Fitting a nanobody to an archaeal Lrp/AsnC regulator

How does a protein grip a surface that is part oily and part charged? This site on an archaeal Lrp/AsnC family transcriptional regulator sets a helix beside a strand and mixes tyrosines and leucines with glutamates and lysines. Covering the oily parts is generally favorable, but any polar group buried along the way needs a partner to replace the water it loses.

The target's sequence is: MYEAYLQRREAGSTAIGFVLIGTHPTKEKEVYHALLAIKEVVELYPLFGEYDLIAKVEASDYDTIGEIVVSKIRAIEGVRATKTLARMAF

The binder is a nanobody that starts as: EVQLVESGGGLVQPGGSLRLSCAASGFSISNYWMSWVRQAPGKGLEWIGRILFFDITEYNPSLKSLVTISRDNSKNTLYLQMNSLRAEDTATYYCARGRTMSPKANPLDADYWGQGTTVTVSS

The two are predicted to dock like this:
């Protein structure tokens, strides 16, 4: 994560998604830790309720956010379900 | 209303160990990323490490083998255990509350700081 801070200084992004992440029981910590290593994950919080975590994802466009969800987030052992909410542009 | 109060500093011999405490009030430390930071005399701030949700810890690589961060949520208190202390570890040690819960933010970006506790490592 400290190393990720150093790398972020180069990033530019124009799309933001909020990804709700459901984990299998007892996998919340493992999934949280793995999500922190994903370059495009810029904020991450545990939740109460239907989903266990919410990640703010920044990328160049919404197609890239979709690829991150499918190839990186859903690939994490312990992820049960995801739901992506795109930020409205104003 | 938000306060952070460090304690446990003092004079310690080289090779010794010390545990610092940071008592928090006005908020729950379980809801934030919490950091330890130090400042040696005449030097800038040096980030030591932090504790995240689920008690996951991250450390400055140069200090990782010497320090351990923990907390007791029931006492709303953050701890820094330091071992094998050397003269170069002489500094004022601060606890700090992270402004955002972001791995991309500067780890020194905090919205509240304690007053600091001074550790002197000397024969």
């Amino acid at each position: 994560m400290y190393e990720a801070y150093l790398q972020r200084r180069e990033a530019g992004s124009t799309a933001i998604g909020f990804v709700l992440i459901g984990t299998h029981p007892t996998k919340e910590k493992e999934v949280y830790h793995a999500l922190l290593a994903i370059k495009e994950v810029v904020e991450l919080y545990p939740l109460f309720g239907e989903y266990d975590l919410i990640a703010k994802v920044e990328a160049s466009d919404y197609d890239t956010i979709g690829e991150i969800v499918v190839s990186k987030i859903r690939a994490i052992e312990g992820v049960r379900a995801t739901k992506t909410l795109a930020r409205m542009a104003f | 209303e938000v306060q952070l109060v460090e304690s446990g500093g003092g004079l310690v011999q080289p090779g010794g160990s010390l545990r610092l405490s940071c008592a928090a009030s006005g908020f729950s430390i379980s809801n934030y990323w919490m950091s330890w930071v130090r400042q040696a005399p005449g030097k800038g701030l040096e980030w030591i490490g932090r504790i995240l949700f689920f008690d996951i810890t991250e450390y400055n690589p140069s200090l990782k083998s010497l320090v351990t961060i923990s907390r007791d949520n029931s006492k709303n208190t953050l701890y820094l255990q330091m071992n094998s202390l050397r003269a170069e570890d002489t500094a004022t040690y601060y606890c700090a509350r992270g402004r955002t819960m972001s791995p991309k933010a500067n780890p020194l970006d905090a919205d509240y700081w304690g007053q600091g506790t001074t550790v002197t490592v000397s024969s």

Residues are numbered sequentially along each chain, without an antibody numbering scheme. All structures and binding effects here are computed rather than measured. Each round makes one replacement in the reference, meaning the best design so far.

Ser102, in the binder's CDR3 loop, hydrogen-bonds to the backbone of target Val42. Would you expect Ser102Ala to destabilize the complex? Yes, the complex is predicted to be less stable, so serine stays. Alanine only grazes target Val42 and Glu43, and probably gives up the hydroxyl's bond with nothing in return.

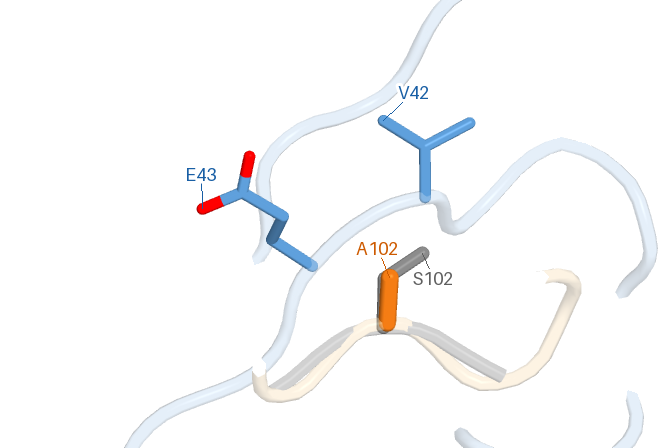
Ser102Ala beside target Val42 and Glu43, with the old side chain gray, the new one orange and target residues blue. Each close-up shows one of several predicted models, with close polar atoms joined by dashes; the text goes by what most predictions agree on, which may be fewer bonds.

Asn106, also in CDR3, has no lasting contact with the target. After Asn106Lys, does the binder attach better? No, it is predicted to attach about as before, and the reference stands. Lysine finds no regular partner either, so its charge presumably stays in water.

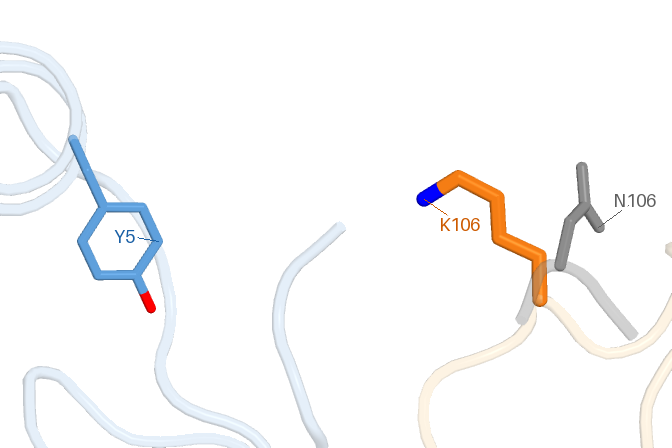
Asn106Lys with target Tyr5.

The binder's Met101 lies against target Tyr45. Would Met101Trp in CDR3 be a gain or a loss for binding? A large predicted loss, so it is dropped. Tryptophan still meets Tyr45, but binder Phe53 no longer does. The rigid double ring may crowd a space that flexible methionine can share.

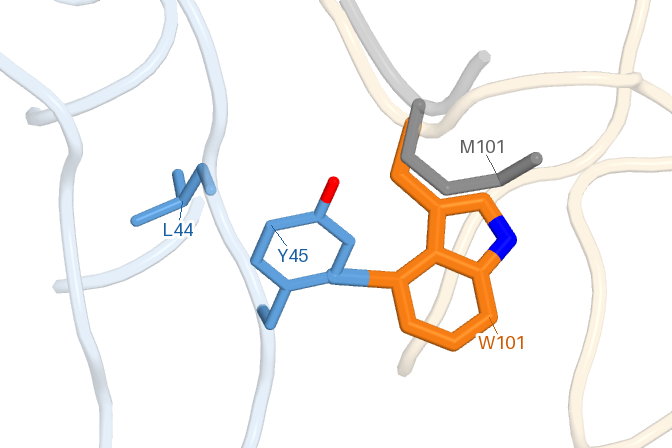
Met101Trp beside target Leu44 and Tyr45.

Ala105 in CDR3 does not consistently touch the target. Is binding better after Ala105Phe, or not? It is predicted to be far worse, and alanine stays. The variant cannot be placed reliably on the target, so contacts do not explain the result.

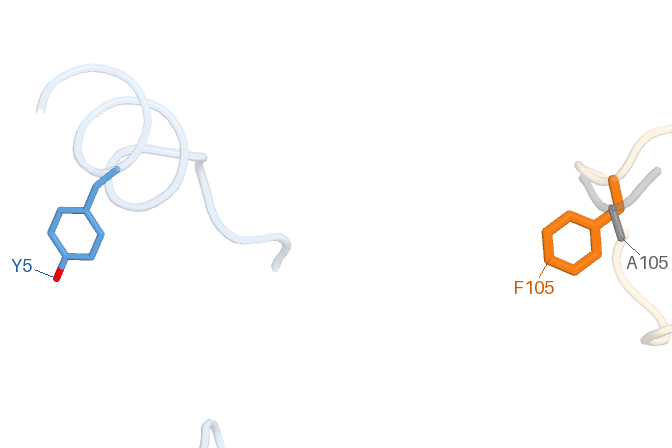
Ala105Phe with target Tyr5.

In the binder's CDR2 loop, Leu52 rests on Tyr32 of the target helix. Would you expect Leu52Ala to destabilize the complex? Yes, the predicted destabilization is large, and leucine is kept. No trustworthy arrangement of the two proteins emerges. Cutting back to a methyl group may remove support for both the tyrosine and the surrounding loop.

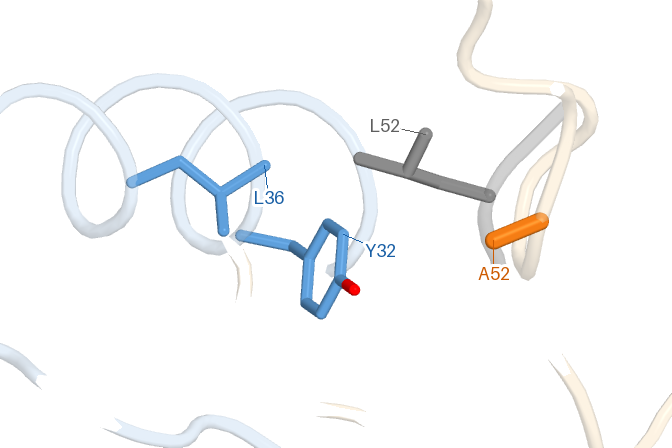
Leu52Ala laid onto the reference's pose, with target Tyr32 and Leu36.

Phe54 in CDR2 nestles among target Glu28, Lys29, Tyr32, Pro46 and Leu53. Does the binder attach better after Phe54Gln? No, it is predicted to attach far less well, and the ring stays. The variant's position is uncertain, but a polar amide is probably a poor substitute in a hollow lined largely with hydrocarbon.

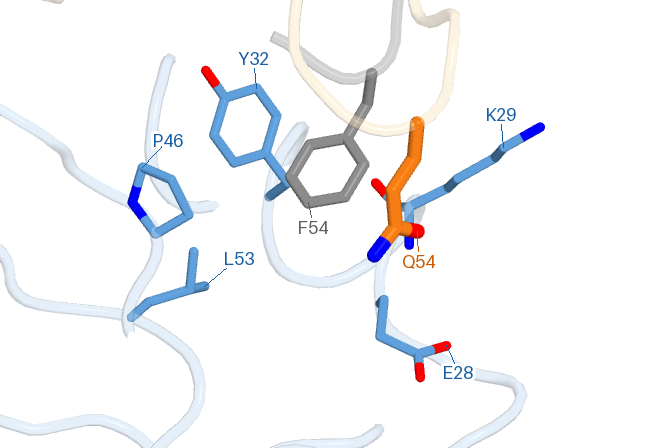
Phe54Gln among target Glu28, Lys29, Tyr32, Pro46 and Leu53.

Back in CDR3, Asn106 still lacks a steady partner. Would Asn106His be a gain or a loss? Neither one: predicted binding is about the same, and asparagine remains. Histidine lies against target Tyr2 and Tyr5, with a backbone hydrogen bond to the latter. Why these added contacts bring no benefit is unclear.

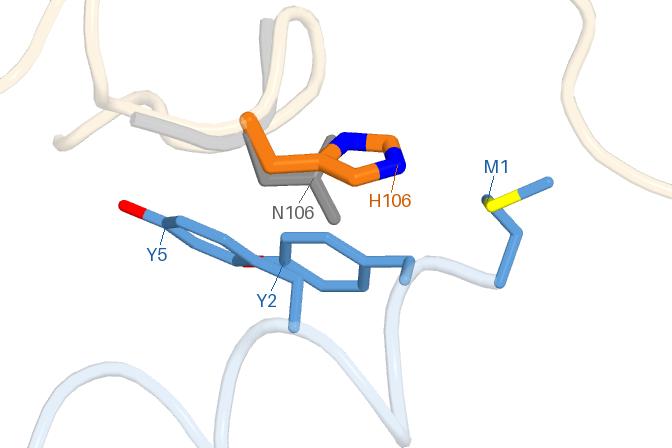
Asn106His with target Met1, Tyr2 and Tyr5, the old binder laid onto the new pose.

Binder Phe54 spans the target's helix and strands, touching Lys29, Tyr32 and Pro46 among others. Is binding better after Phe54Asp, or not? It is computed to be far worse, so the reference holds. The complex has no dependable structure. Aspartate could in principle pair with target Lys29, but it is costly to bury and could repel target Glu28. Since neutral glutamine also fares badly, the missing ring is the likely common cause.

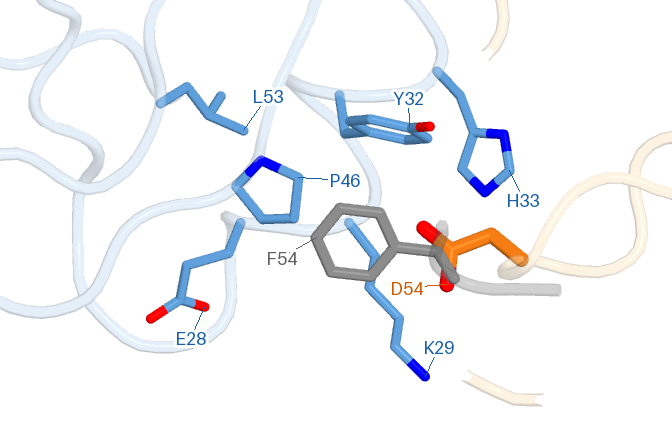
Phe54Asp among target Glu28, Lys29, Tyr32, His33, Pro46 and Leu53.

Glu58 in CDR2 makes no persistent target contact. Would you expect the charge reversal Glu58Arg to destabilize the complex? Yes, predicted stability falls, and glutamate stays. Arginine merely brushes target His33 and Leu36, which offers no clear explanation.

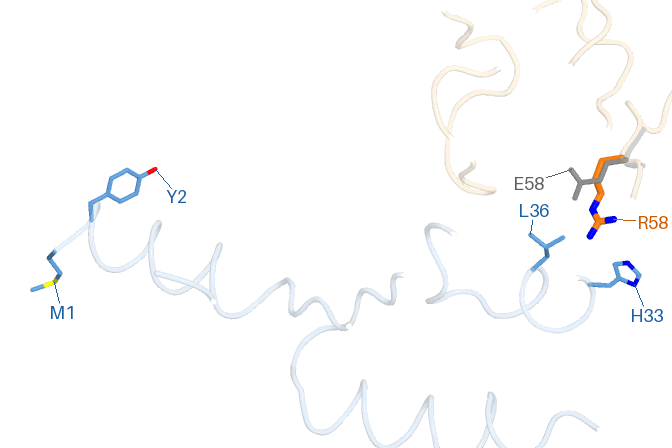
Glu58Arg with target Met1, Tyr2, His33 and Leu36.

Binder Ser102 still offers its hydroxyl to the backbone of target Val42. After Ser102Gly, does the binder attach better? Yes, it is predicted to, and this becomes the reference. Glycine itself hardly meets target Val42 and Glu43, but its neighbors engage. Binder Thr100 settles against target Glu43, binder Met101 forms a backbone-to-backbone hydrogen bond with target Leu44, and binder Pro103 reaches target Val41, although binder Lys104 leaves target Val42. Alanine also lacks the hydroxyl yet fares worse, so the benefit probably comes from glycine's small size and backbone freedom, which may let the loop lie closer along the strand.

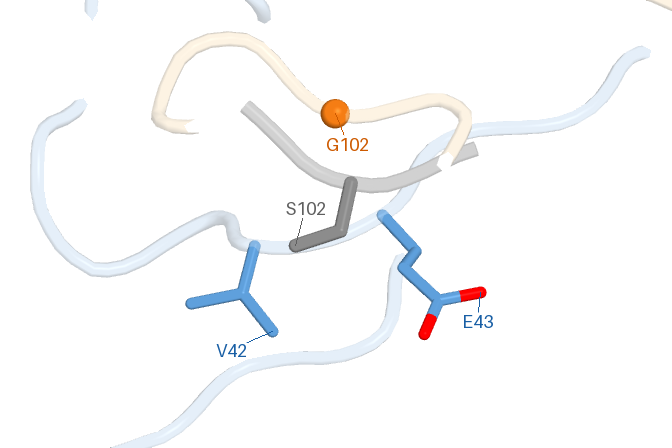
Ser102Gly beside target Val42 and Glu43.

Ile56 in CDR2 leans on Lys29, Tyr32 and His33 of the target helix. Would Ile56Val be a gain or a loss? A predicted loss, so isoleucine stays. Valine touches the same residues, but with one carbon fewer it probably covers them less snugly.

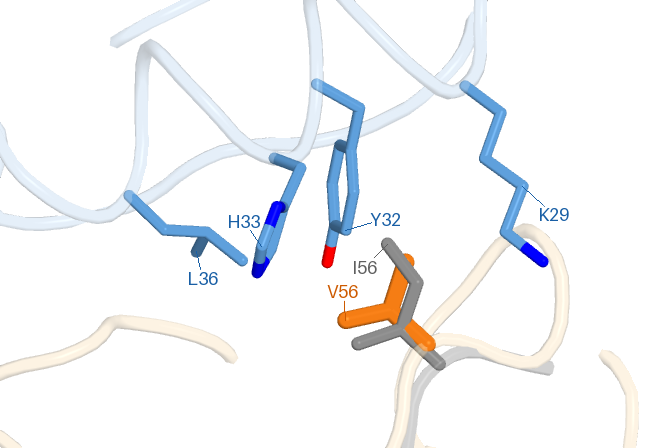
Ile56Val beside target Lys29, Tyr32, His33 and Leu36.

Pro103 in CDR3 now sits against target Leu36 and Val41. Is binding better after Pro103Asn, or not? It is predicted to be worse, and proline remains. Asparagine keeps touching Leu36 and hydrogen-bonds to the backbones of target Leu36, Ile38 and Val41. Meanwhile binder Lys104 shifts its packing from target Lys39 to Val42, and binder Thr100 leaves target Glu43. The new bonds may only replace bonds to water, while the loop loses proline's stiffness.

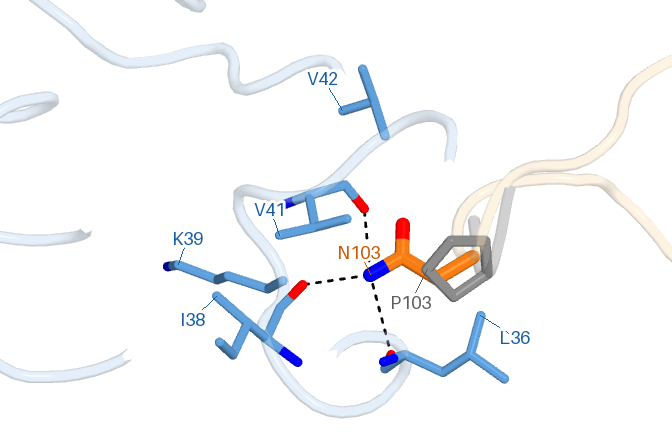
Pro103Asn with target Leu36, Ile38, Lys39, Val41 and Val42.

Phe53 in CDR2 bridges target Tyr32, Tyr45 and Pro46. Would you expect Phe53Leu to destabilize the complex? Yes, the modeled complex is less stable, and the replacement is set aside. Leucine holds Tyr32 and Pro46 but misses Tyr45. Binder Phe54, Thr100 and Lys104 also lose their packing against target Pro46, Glu43 and Lys39, respectively. Leucine seems too short to span the gap.

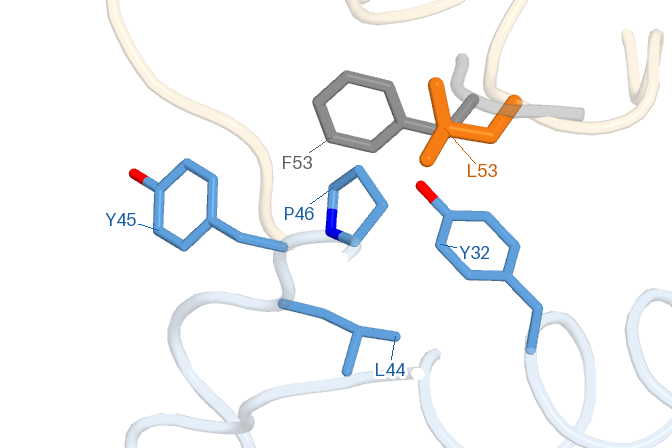
Phe53Leu beside target Tyr32, Leu44, Tyr45 and Pro46.

With binder Phe53 still touching those two tyrosines and the proline, does Phe53Met make the binder attach better? No, it is predicted to attach less well, so phenylalanine stays. Methionine likewise meets target Tyr32 and Pro46 without Tyr45, and binder Thr100 slips off target Glu43. Two oily substitutes with the same shortfall suggest that the broad, flat ring matters.

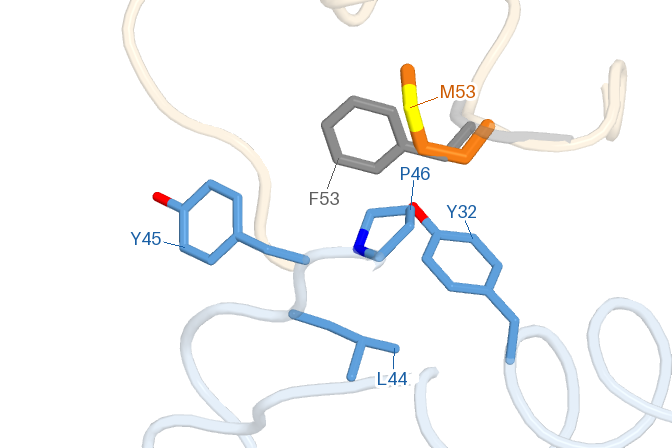
Phe53Met beside target Tyr32, Leu44, Tyr45 and Pro46.

The ring of binder Pro103 covers target Leu36 and Val41. Would Pro103Ile be a gain or a loss? A large predicted loss, leaving the reference unchanged. Isoleucine touches target Leu36, Val42, Glu43 and Leu44 and bonds backbone to backbone with Val42. Hydrogen bonds also appear from binder Thr100 to target Tyr45 and from binder Lys104 to target Leu36. But Thr100 leaves target Glu43, and binder Met101 loses both its bond to target Leu44 and its hold on Tyr45. As with asparagine, removing proline appears to rearrange the loop at a cost that new contacts cannot repay.

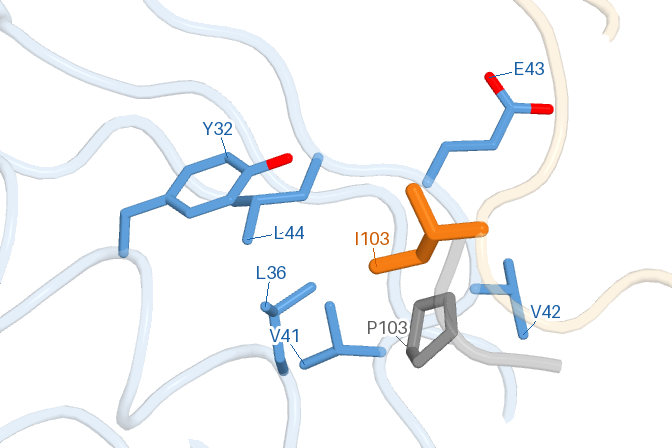
Pro103Ile with target Tyr32, Leu36, Val41, Val42, Glu43 and Leu44.

Lys104 in CDR3 lies along target Lys39 and hydrogen-bonds to its backbone. Is binding better after Lys104Gln, or not? Better, the prediction says, and glutamine joins the reference. It only skims Lys39, so added contact is not the explanation. Removing a positive charge beside another may relieve repulsion.

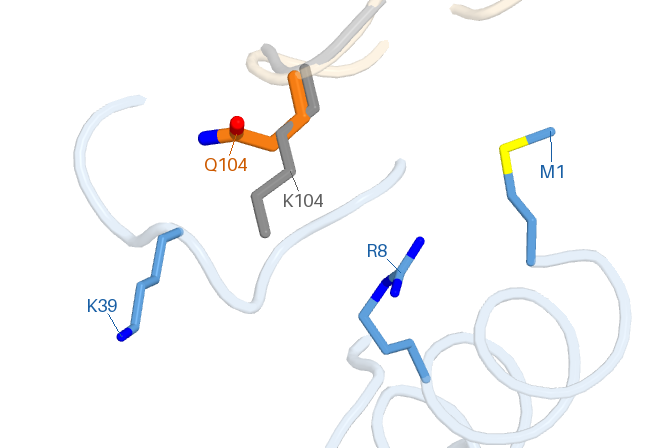
Lys104Gln with target Met1, Arg8 and Lys39.

The best design overall is Ser102Gly/Lys104Gln, which is predicted to bind better than the starting nanobody, with moderate confidence in its modeled interface. Its sequence is: EVQLVESGGGLVQPGGSLRLSCAASGFSISNYWMSWVRQAPGKGLEWIGRILFFDITEYNPSLKSLVTISRDNSKNTLYLQMNSLRAEDTATYYCARGRTMGPQANPLDADYWGQGTTVTVSS

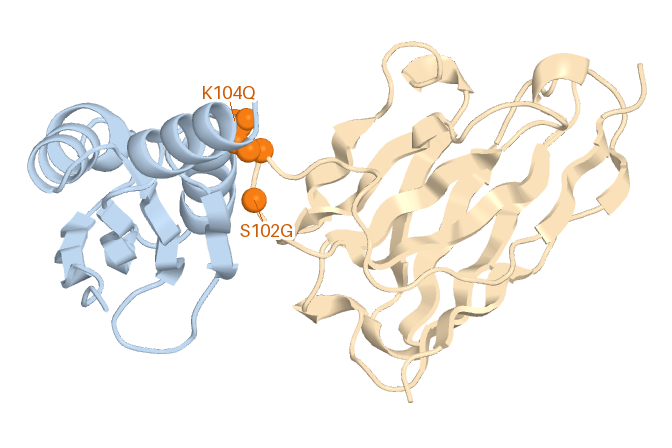
The whole final complex, with the target pale blue, the binder pale orange and the Ser102Gly/Lys104Gln changes as orange spheres.

So what does this target want? The predictions favor a closely fitted hydrophobic CDR2: phenylalanines at binder positions 53 and 54 to bridge helix and strand, and isoleucine at 56 along the helix. They favor leucine at 52 too, perhaps as support, since it is not among the final direct contacts. Binder Trp33 in CDR1 hydrogen-bonds to target Tyr32 and rests on Leu36, though no round tests it.

Along the target strand, the predictions favor a CDR3 with Thr100 in contact, flexible methionine at 101, glycine at 102 and proline at 103, followed by neutral glutamine near target Lys39. Binder position 106 tolerates both lysine and histidine. They argue against smaller or polar side chains in the CDR2 patch, bulky rings at 101 or 105, arginine at 58, and trading away the proline for extra contacts.